Side-chain replacements in a minibinder against an Arthrobacter helicase associated domain protein

The target is a helicase associated domain protein from Arthrobacter, possibly a single domain of it.

Target sequence: MAGWEVSRHPEWDMMYASGLTVREIADQCKRRGNTVRAHLANRERFRKGLRAQHEAAFANRESDHQTVLWKGRLKGAEDFLASHGRLPGHGGDSTESSLNAWIAKQRRAYHRGELSTSKIILMGTLPGWNLSPQRREWNERWRQRLIQLEAFIASTGRTPRWKNHASEQERVLGVWLHVQTQARGEGRLAWWREGALDDVMPGWHSTM

Starting binder sequence: MKKLTEKEKEEIAKYQAILKVLAAIMKEINDKIKELRKIGVAASREINKLEYQMEKLEQAWVKTFQKILAIES

A model of the two together, with the target as the first chain:
């Protein structure tokens, strides 16, 4: 009985309530439309008013023509990401530069509060689209440290030591891991960083 | 471990106090981020601003921590 009160997909419920269609949710979440449709139909019986909230939000969306053109640009950016493993950047060919400029325009609108909720949700297929280049660089450097930690453990069978270390590389990794452990223990480690460490090294904070 | 002079102990204590202040501010911001994540996309701009502040504070925390390590080396 209690399990029926808890949504199995609260993110789908929120997307639907924000005015996204079943197809848009299915496409973004890489699921079958029938699966999403069945979930939302079942949720309507439990969460009364969900469909009405969806219909109101959907009615407030922008005109069909501008939406089609906008989605076409998003699709182009998604295809670029799928082909290159990265977002379009500055200095590429004319196609890449055009996509980069379009993403930058969305980013500026986002920061000014001018980008609609539905567009913010749809842009979610482009990781880091709303982050400055500096923030993307900071996140990438953090991920590179995580890769280095994983490689160190695989090659040595132990965690890196920042005292009595065998190399400067080991010292740097050891300090880095210590900083993450302290941040976690003090409740200041970012959620996505904690998740990434949990995925790579389960129990990483309890061995320190 | 290096045997620390009284001046070095005082300097470390100063930096440790700074670390505690930064950690407390960061914890408050991180707790706010966690609450805002429950709202979802509607809070994404505020989360983005807070995440930038968190990164700047973490850099300051790490820089201050490195000063302690340099004294202890």
């Amino acid at each position: 009985m209690a399990g029926w009160e808890v949504s199995r997909h609260p993110e789908w419920d929120m997307m639907y309530a924000s005015g996204l269609t079943v197809r848009e949710i299915a496409d973004q979440c890489k699921r079958r439309g029938n699966t999403v449709r069945a979930h939302l139909a079942n949720r309507e019986r439990f969460r009364k008013g969900l469909r009405a909230q969806h219909e109101a939000a959907f009615a407030n969306r922008e005109s069909d023509h501008q939406t089609v053109l906008w989605k076409g640009r998003l699709k182009g950016a998604e295809d670029f990401l799928a082909s290159h493993g990265r977002l379009p950047g500055h200095g590429g060919d004319s196609t890449e530069s055009s996509l980069n400029a379009w993403i930058a325009k969305q980013r500026r609108a986002y920061h000014r509060g001018e980008l609609s909720t539905s567009k913010i949700i749809l842009m979610g297929t482009l990781p880091g689209w709303n982050l400055s280049p500096q923030r993307r660089e900071w996140n990438e450097r953090w991920r590179q440290r995580l890769i280095q930690l994983e490689a160190f453990i695989a090659s040595t069978g132990r965690t890196p030591r920042w005292k009595n270390h065998a190399s400067e590389q080991e010292r740097v990794l050891g300090v880095w891991l210590h900083v993450q452990t302290q941040a976690r223990g003090e409740g200041r480690l970012a959620w996505w960083r904690e998740g990434a460490l949990d995925d790579v090294m389960p129990g990483w904070h309890s061995t320190m | 471990m290096k045997k620390l002079t009284e001046k070095e102990k005082e300097e470390i204590a100063k930096y440790q106090a700074i670390l505690k202040v930064l950690a407390a501010i960061m914890k408050e911001i991180n707790d706010k981020i966690k609450e805002l994540r429950k709202i979802g996309v509607a809070a994404s701009r505020e989360i983005n601003k807070l995440e930038y502040q968190m990164e700047k504070l973490e850099q300051a925390w790490v820089k201050t921590f490195q000063k302690i390590l340099a004294i202890e080396s």

All structures and binding effects here are predicted from modelled interfaces, and none is measured.

1. Problem: Does Phe65Tyr/Leu69Tyr render the starting binder, the initial parent sequence, less effective at binding the target? Solution: Yes, it is predicted to be far less effective. On the binder's second helix, Phe65 rests against target His178 and Val179, and Leu69 against target Trp162 and Val175. The mutant cannot be placed reliably on the target. This largely nonpolar patch may not accommodate extra bulk or hydroxyl groups, though neither replacement can be singled out.

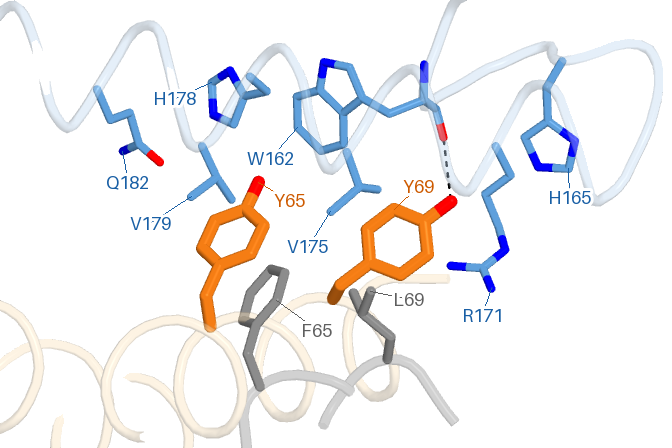
Phe65Tyr/Leu69Tyr near target Trp162, Val175, His178 and Val179, with old side chains gray, new ones orange and target residues blue. In every panel, a dashed line is a polar contact in that particular model; the text goes by what most predictions agree on, which may be fewer bonds.

2. Problem: If Ala23Tyr were made, would binding suffer? Solution: Yes, predicted binding would suffer badly. Ala23, on the binder's first helix, only grazes target Glu186 and Arg188. With tyrosine there, no dependable complex emerges. The light contact probably marks a narrow gap with too little room for a ring.

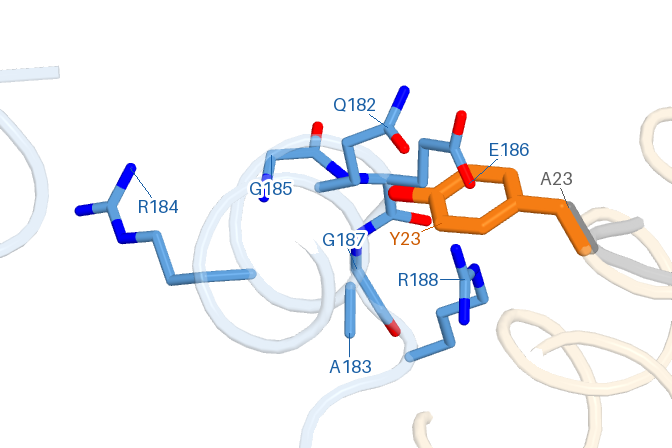
Ala23Tyr laid onto the parent pose, beside target Glu186, Gly187 and Arg188.

3. Problem: How would Ala23Met change the interaction with the target? Solution: It would weaken the modelled interaction greatly. Methionine is slimmer and more flexible than tyrosine, yet the binding arrangement is again uncertain. This suggests that the space beside target Glu186 and Arg188 suits a side chain as short as alanine's.

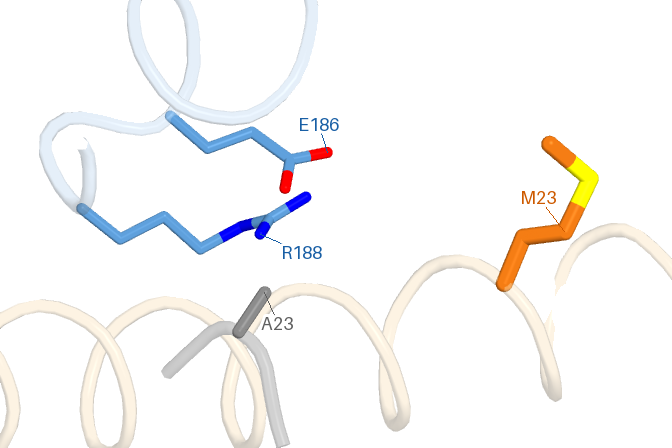
Ala23Met laid onto the parent pose, beside target Glu186 and Arg188.

4. Problem: Is the Phe65Asn version a better binder than the parent sequence? Solution: No, it is predicted to be a far poorer binder. A small polar amide replaces the ring that covers target His178 and Val179, and no convincing fit is found. Because this replacement stands alone, it shows that position 65 matters, most likely for its broad nonpolar surface.

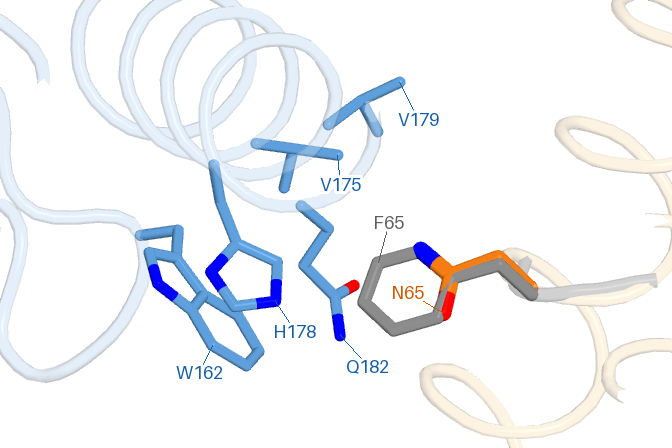
Phe65Asn laid onto the parent pose, near target His178 and Val179.

5. Problem: Does Ala23Leu/Phe65Tyr render the binder less effective? Solution: Yes, far less effective in the prediction. The mutant enlarges the side chain facing target Glu186 and Arg188 and adds a hydroxyl to the ring facing target His178 and Val179. Its position on the target is unresolved. Both sites have already proved sensitive, so either replacement could be responsible.

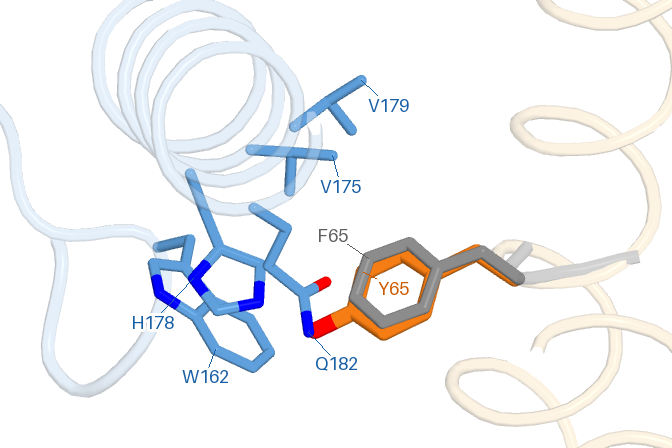
Phe65Tyr laid onto the parent pose, near target Val175, His178 and Val179.

6. Problem: If Gln66His were made, would binding suffer? Solution: Yes, it is expected to suffer. Either residue at this second-helix position only brushes target Val175, so the local contact does not explain the result. Elsewhere, binder Arg45 loses contact with target Gly113, and binder Asn48 loses its hydrogen bond to the backbone of target Asn130. Binder Glu58 also switches its salt bridge from target Arg188 to Arg193. The binder may be sitting a little differently.

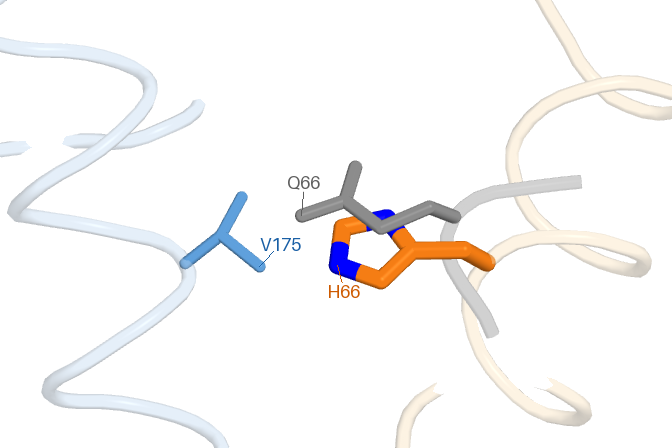
Gln66His beside target Val175.

7. Problem: How would Arg37Thr change the interaction? Solution: It would sharply weaken the predicted interaction. Arg37 reaches from the binder's first helix to lie against target Trp191, and arginine's long chain and flat charged tip suit an aromatic face. The mutant has no well-defined binding mode. Threonine is probably too short to cover the ring, and it also favors helices less.

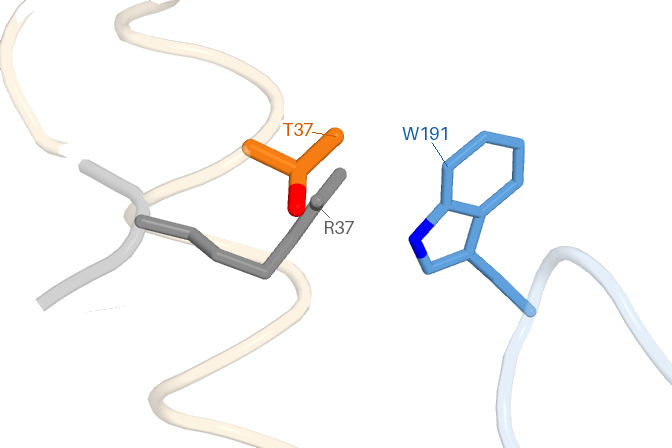
Arg37Thr beside target Trp191.

8. Problem: Is the Ser44Leu version a better binder than the parent sequence? Solution: No, it is computed to be much poorer. Ser44, early in the binder's second helix, hydrogen-bonds through its backbone to target Tyr110. Leucine has the same backbone groups, yet the mutant yields no trustworthy complex. Its bulk may block the close approach, or serine's hydroxyl may be important here.

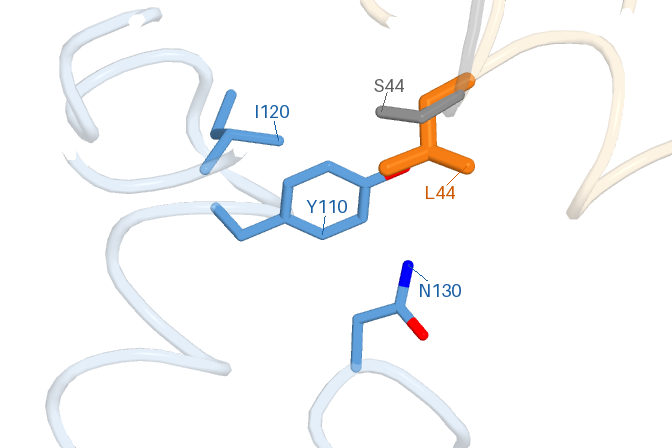
Ser44Leu near target Tyr110, Ile120 and Asn130.

9. Problem: Does Asn48Tyr render the binder less effective? Solution: Yes, the modelled loss is large. On the binder's second helix, Asn48 nestles against target Tyr110 and hydrogen-bonds to target Arg135 and the backbone of Asn130. With tyrosine, the docking becomes unreliable. A compact amide can both donate and accept hydrogen bonds in a confined site, and a long ring probably cannot match that geometry.

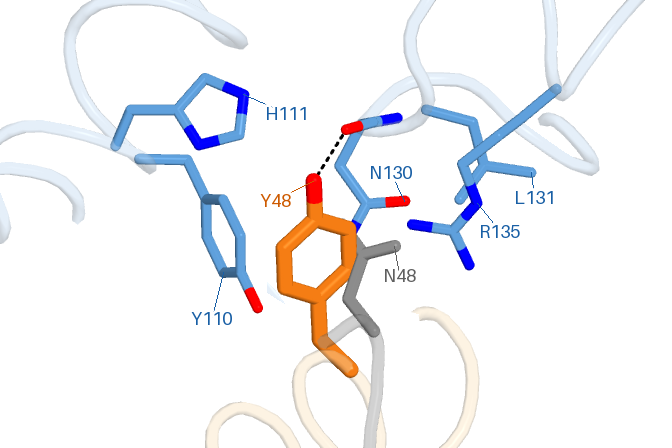
Asn48Tyr among target Tyr110, Asn130 and Arg135.

10. Problem: If Ser44Ala/Lys56Ala were made, would binding suffer? Solution: Yes, predicted binding would suffer severely. Ala44 drops the serine hydroxyl near target Tyr110, while Ala56 removes the long chain that lies on target Trp138. The mutant finds no clear placement. Alanine is unlikely to crowd either site, so lost interactions are the likelier cause, but the two effects cannot be separated.

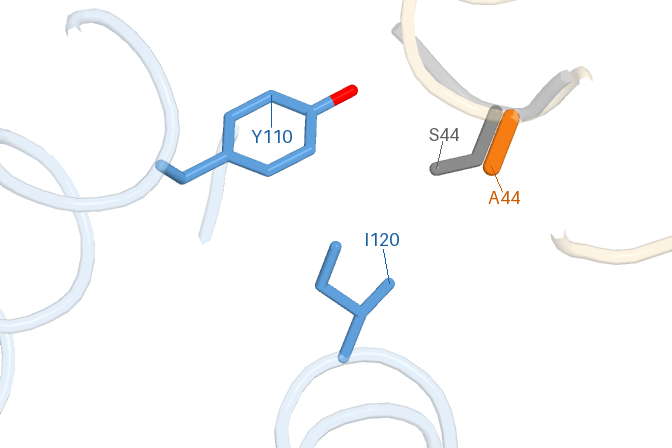
Ser44Ala near target Tyr110 and Ile120.

11. Problem: How would Met26Gln/Val41Pro change the interaction? Solution: It would strengthen it, according to the prediction. Gln26, on the binder's first helix, keeps methionine's contact with target Arg188. In the loop between the helices, Pro41 touches target Ile121 but gives up valine's contact with Ile120. Binder Arg45 also loses target Gly113, and binder Asn48 loses its packing on target Tyr110 and its bond to Asn130, so the contacts do not account for the gain. Proline may stiffen the loop, or a polar amide may better suit the neighboring arginine. This mutant becomes the parent sequence.

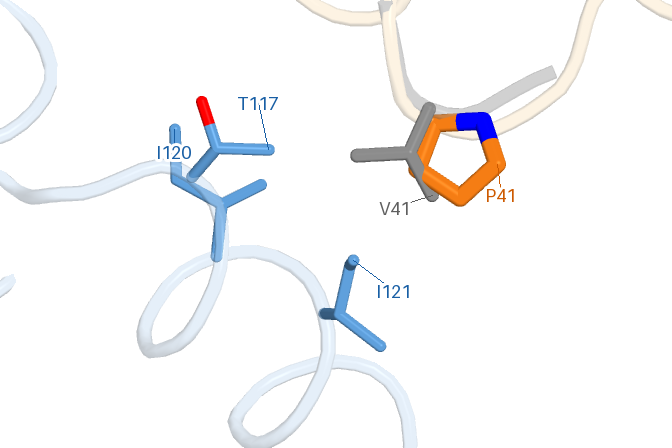
Val41Pro near target Thr117, Ile120 and Ile121.

12. Problem: Is the Glu55Leu/Gln59Leu version a better binder than the parent sequence? Solution: No, they are predicted to be about on par. Both second-helix positions stay against target Trp138. Leu55 gives up the salt bridge to target Arg193 and adds packing on Gln134 and Arg135. Binder Arg45 and Asn48 recover the contacts lost in the previous mutant, while binder Tyr52 and Lys56 leave target Trp138 and binder Met54 leaves target Arg188. Gains and losses appear to cancel, and the parent sequence is kept.

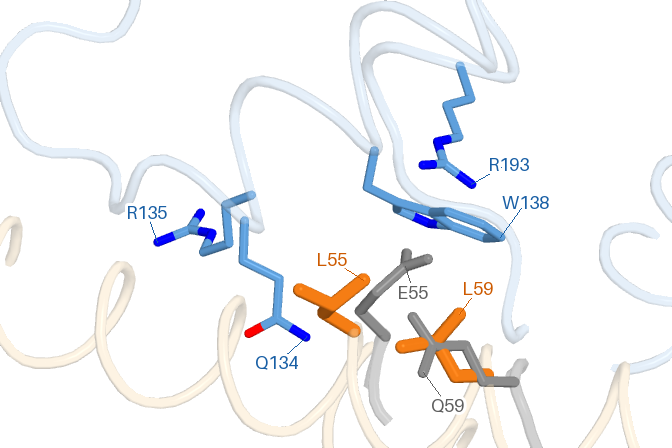
Glu55Leu/Gln59Leu near target Gln134, Arg135, Trp138 and Arg193.

13. Problem: Does Gln66His, now added to Met26Gln/Val41Pro, render the binder less effective? Solution: No, it is predicted to be more effective. His66 still only skims target Val175. Farther away, binder Arg45 regains target Gly113, and binder Asn48 again packs on target Tyr110 and bonds to the backbone of Asn130. These contacts may help, though they also return in mutant 12 without a net gain. Since the same replacement hurts the starting binder, its effect seems indirect and dependent on the surrounding sequence. This mutant becomes the parent sequence.

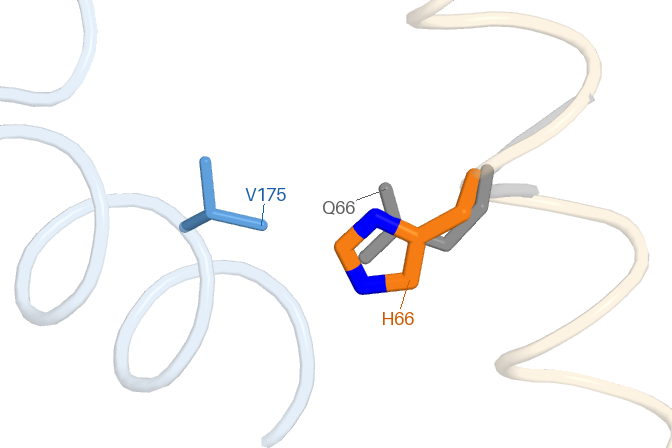
Gln66His beside target Val175.

14. Problem: If Gln26Arg/Glu55Thr were made, would binding suffer? Solution: Yes, computed binding would fall steeply. Arg26 puts a positive charge where glutamine meets target Arg188. Thr55 removes the side chain that packs on target Trp138 and pairs with Arg193. No credible complex results. Charge repulsion or poorer coverage of the tryptophan could be to blame. Losing the salt bridge seems insufficient alone, since mutant 12 tolerates that.

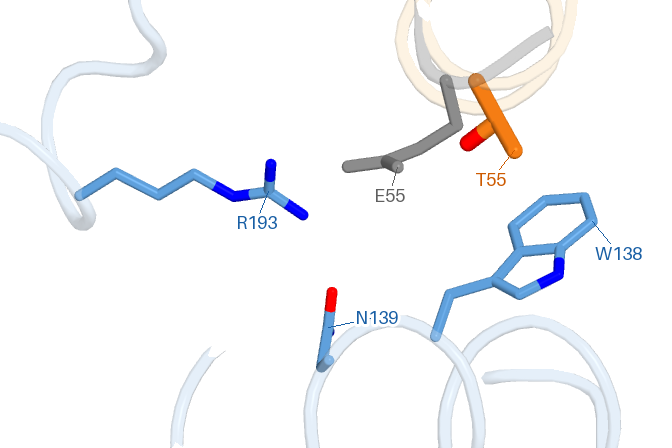
Glu55Thr laid onto the parent pose, near target Trp138 and Arg193.

15. Problem: How would Tyr52Phe/Lys56Met change the interaction? Solution: It likely would not change the predicted binding much. On the binder's second helix, Phe52 lies against target Arg135 and Trp138 just as tyrosine does, and Met56 keeps lysine's contact with Trp138. The ring and the long chain seem to matter more than the hydroxyl and the charge. The parent sequence stays.

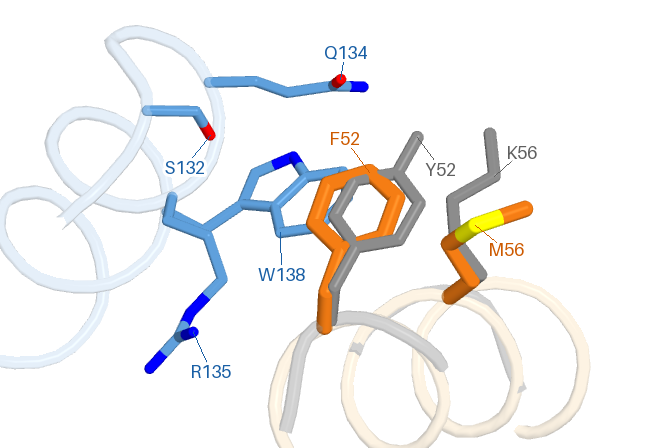
Tyr52Phe/Lys56Met near target Arg135 and Trp138.

16. Problem: Is the Pro41Asn/Glu55Phe version a better binder than the parent sequence? Solution: No, it is modelled as a poorer binder. Asn41 makes only glancing contact with target Gln28, Ile121 and Gly124. Phe55 packs on target Gln134, Arg135 and Trp138 but cannot form a salt bridge. Binder Glu58 picks up target Arg193 and Trp138, and binder Ala42 meets target Met14. However, binder Ser44 loses its hydrogen bonds to target Tyr110, and binder Arg45 its bond to the backbone of target His111. The binder seems to shift at the expense of this polar anchor, and either replacement could be the cause.

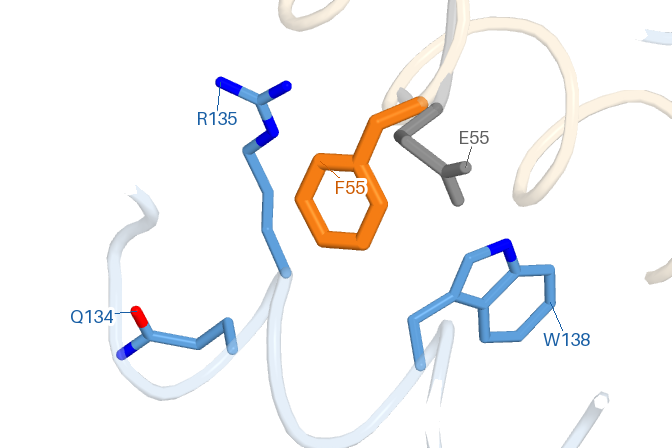
Glu55Phe with the old binder laid onto the new pose, near target Gln134, Arg135 and Trp138.

17. Problem: Does Asn48Ile render the binder less effective? Solution: Yes, it is expected to be less effective. Ile48 packs on target Tyr110, Asn130 and Leu131 and keeps the backbone hydrogen bond to target Arg135, but the amide's bonds to Tyr110, Asn130 and Arg135 disappear. Binder Arg45 also loses its bond to target His111. Isoleucine apparently fits better than tyrosine, yet its packing does not seem to repay the lost hydrogen bonds.

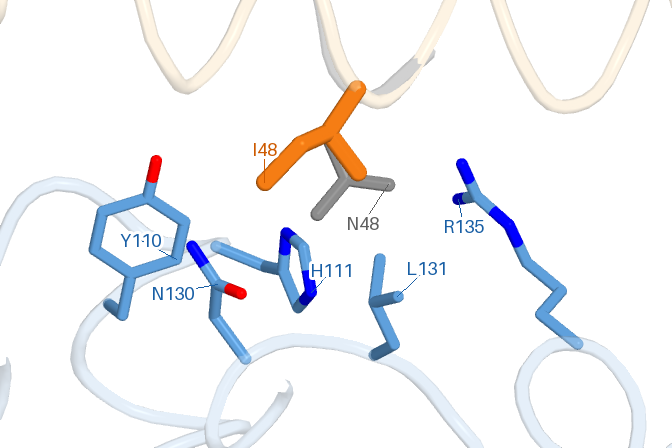
Asn48Ile among target Tyr110, Asn130, Leu131 and Arg135.

The best design overall carries Met26Gln/Val41Pro/Gln66His. It has a confidently modelled interface and is predicted to bind far better than the starting binder.

Final binder sequence: MKKLTEKEKEEIAKYQAILKVLAAIQKEINDKIKELRKIGPAASREINKLEYQMEKLEQAWVKTFHKILAIES

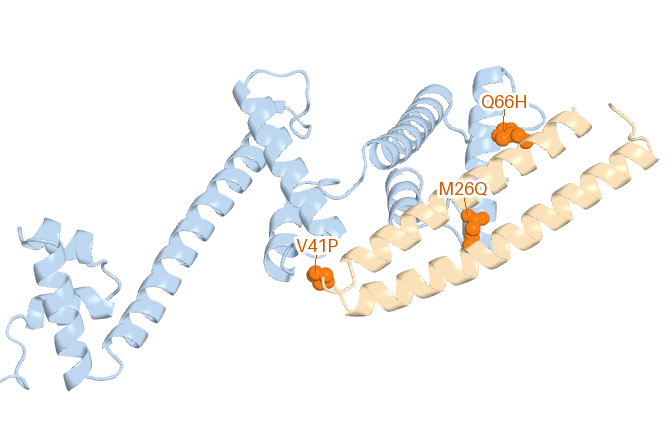
The final complex, with the target pale blue, the binder pale orange and the Met26Gln/Val41Pro/Gln66His side chains as orange spheres.

The predictions favor a binder that meets target Tyr110, His111, Asn130 and Arg135 with a hydrogen-bonding cluster of Ser44, Arg45 and Asn48. Around target Trp138, they favor a ring at binder position 52 and a long side chain at 56, with some latitude in polarity. Binder Phe65 and Leu69 cover the nonpolar patch at target Trp162, Val175, His178 and Val179, and binder Arg37 covers target Trp191. Binder Asn30 and Trp61 hold the region around target Arg188, while binder Glu51, Glu55 and Glu58 pair with target Arg135, Arg193 and Arg188, respectively; of these binder residues, only Glu55 is varied. Gln26 and Pro41 are favored as a pair, and His66 only alongside them.

The predictions argue against enlarging binder Ala23 or Ser44, shortening Arg37, exchanging the Asn48 amide for a bulky or nonpolar group, and making position 65 polar.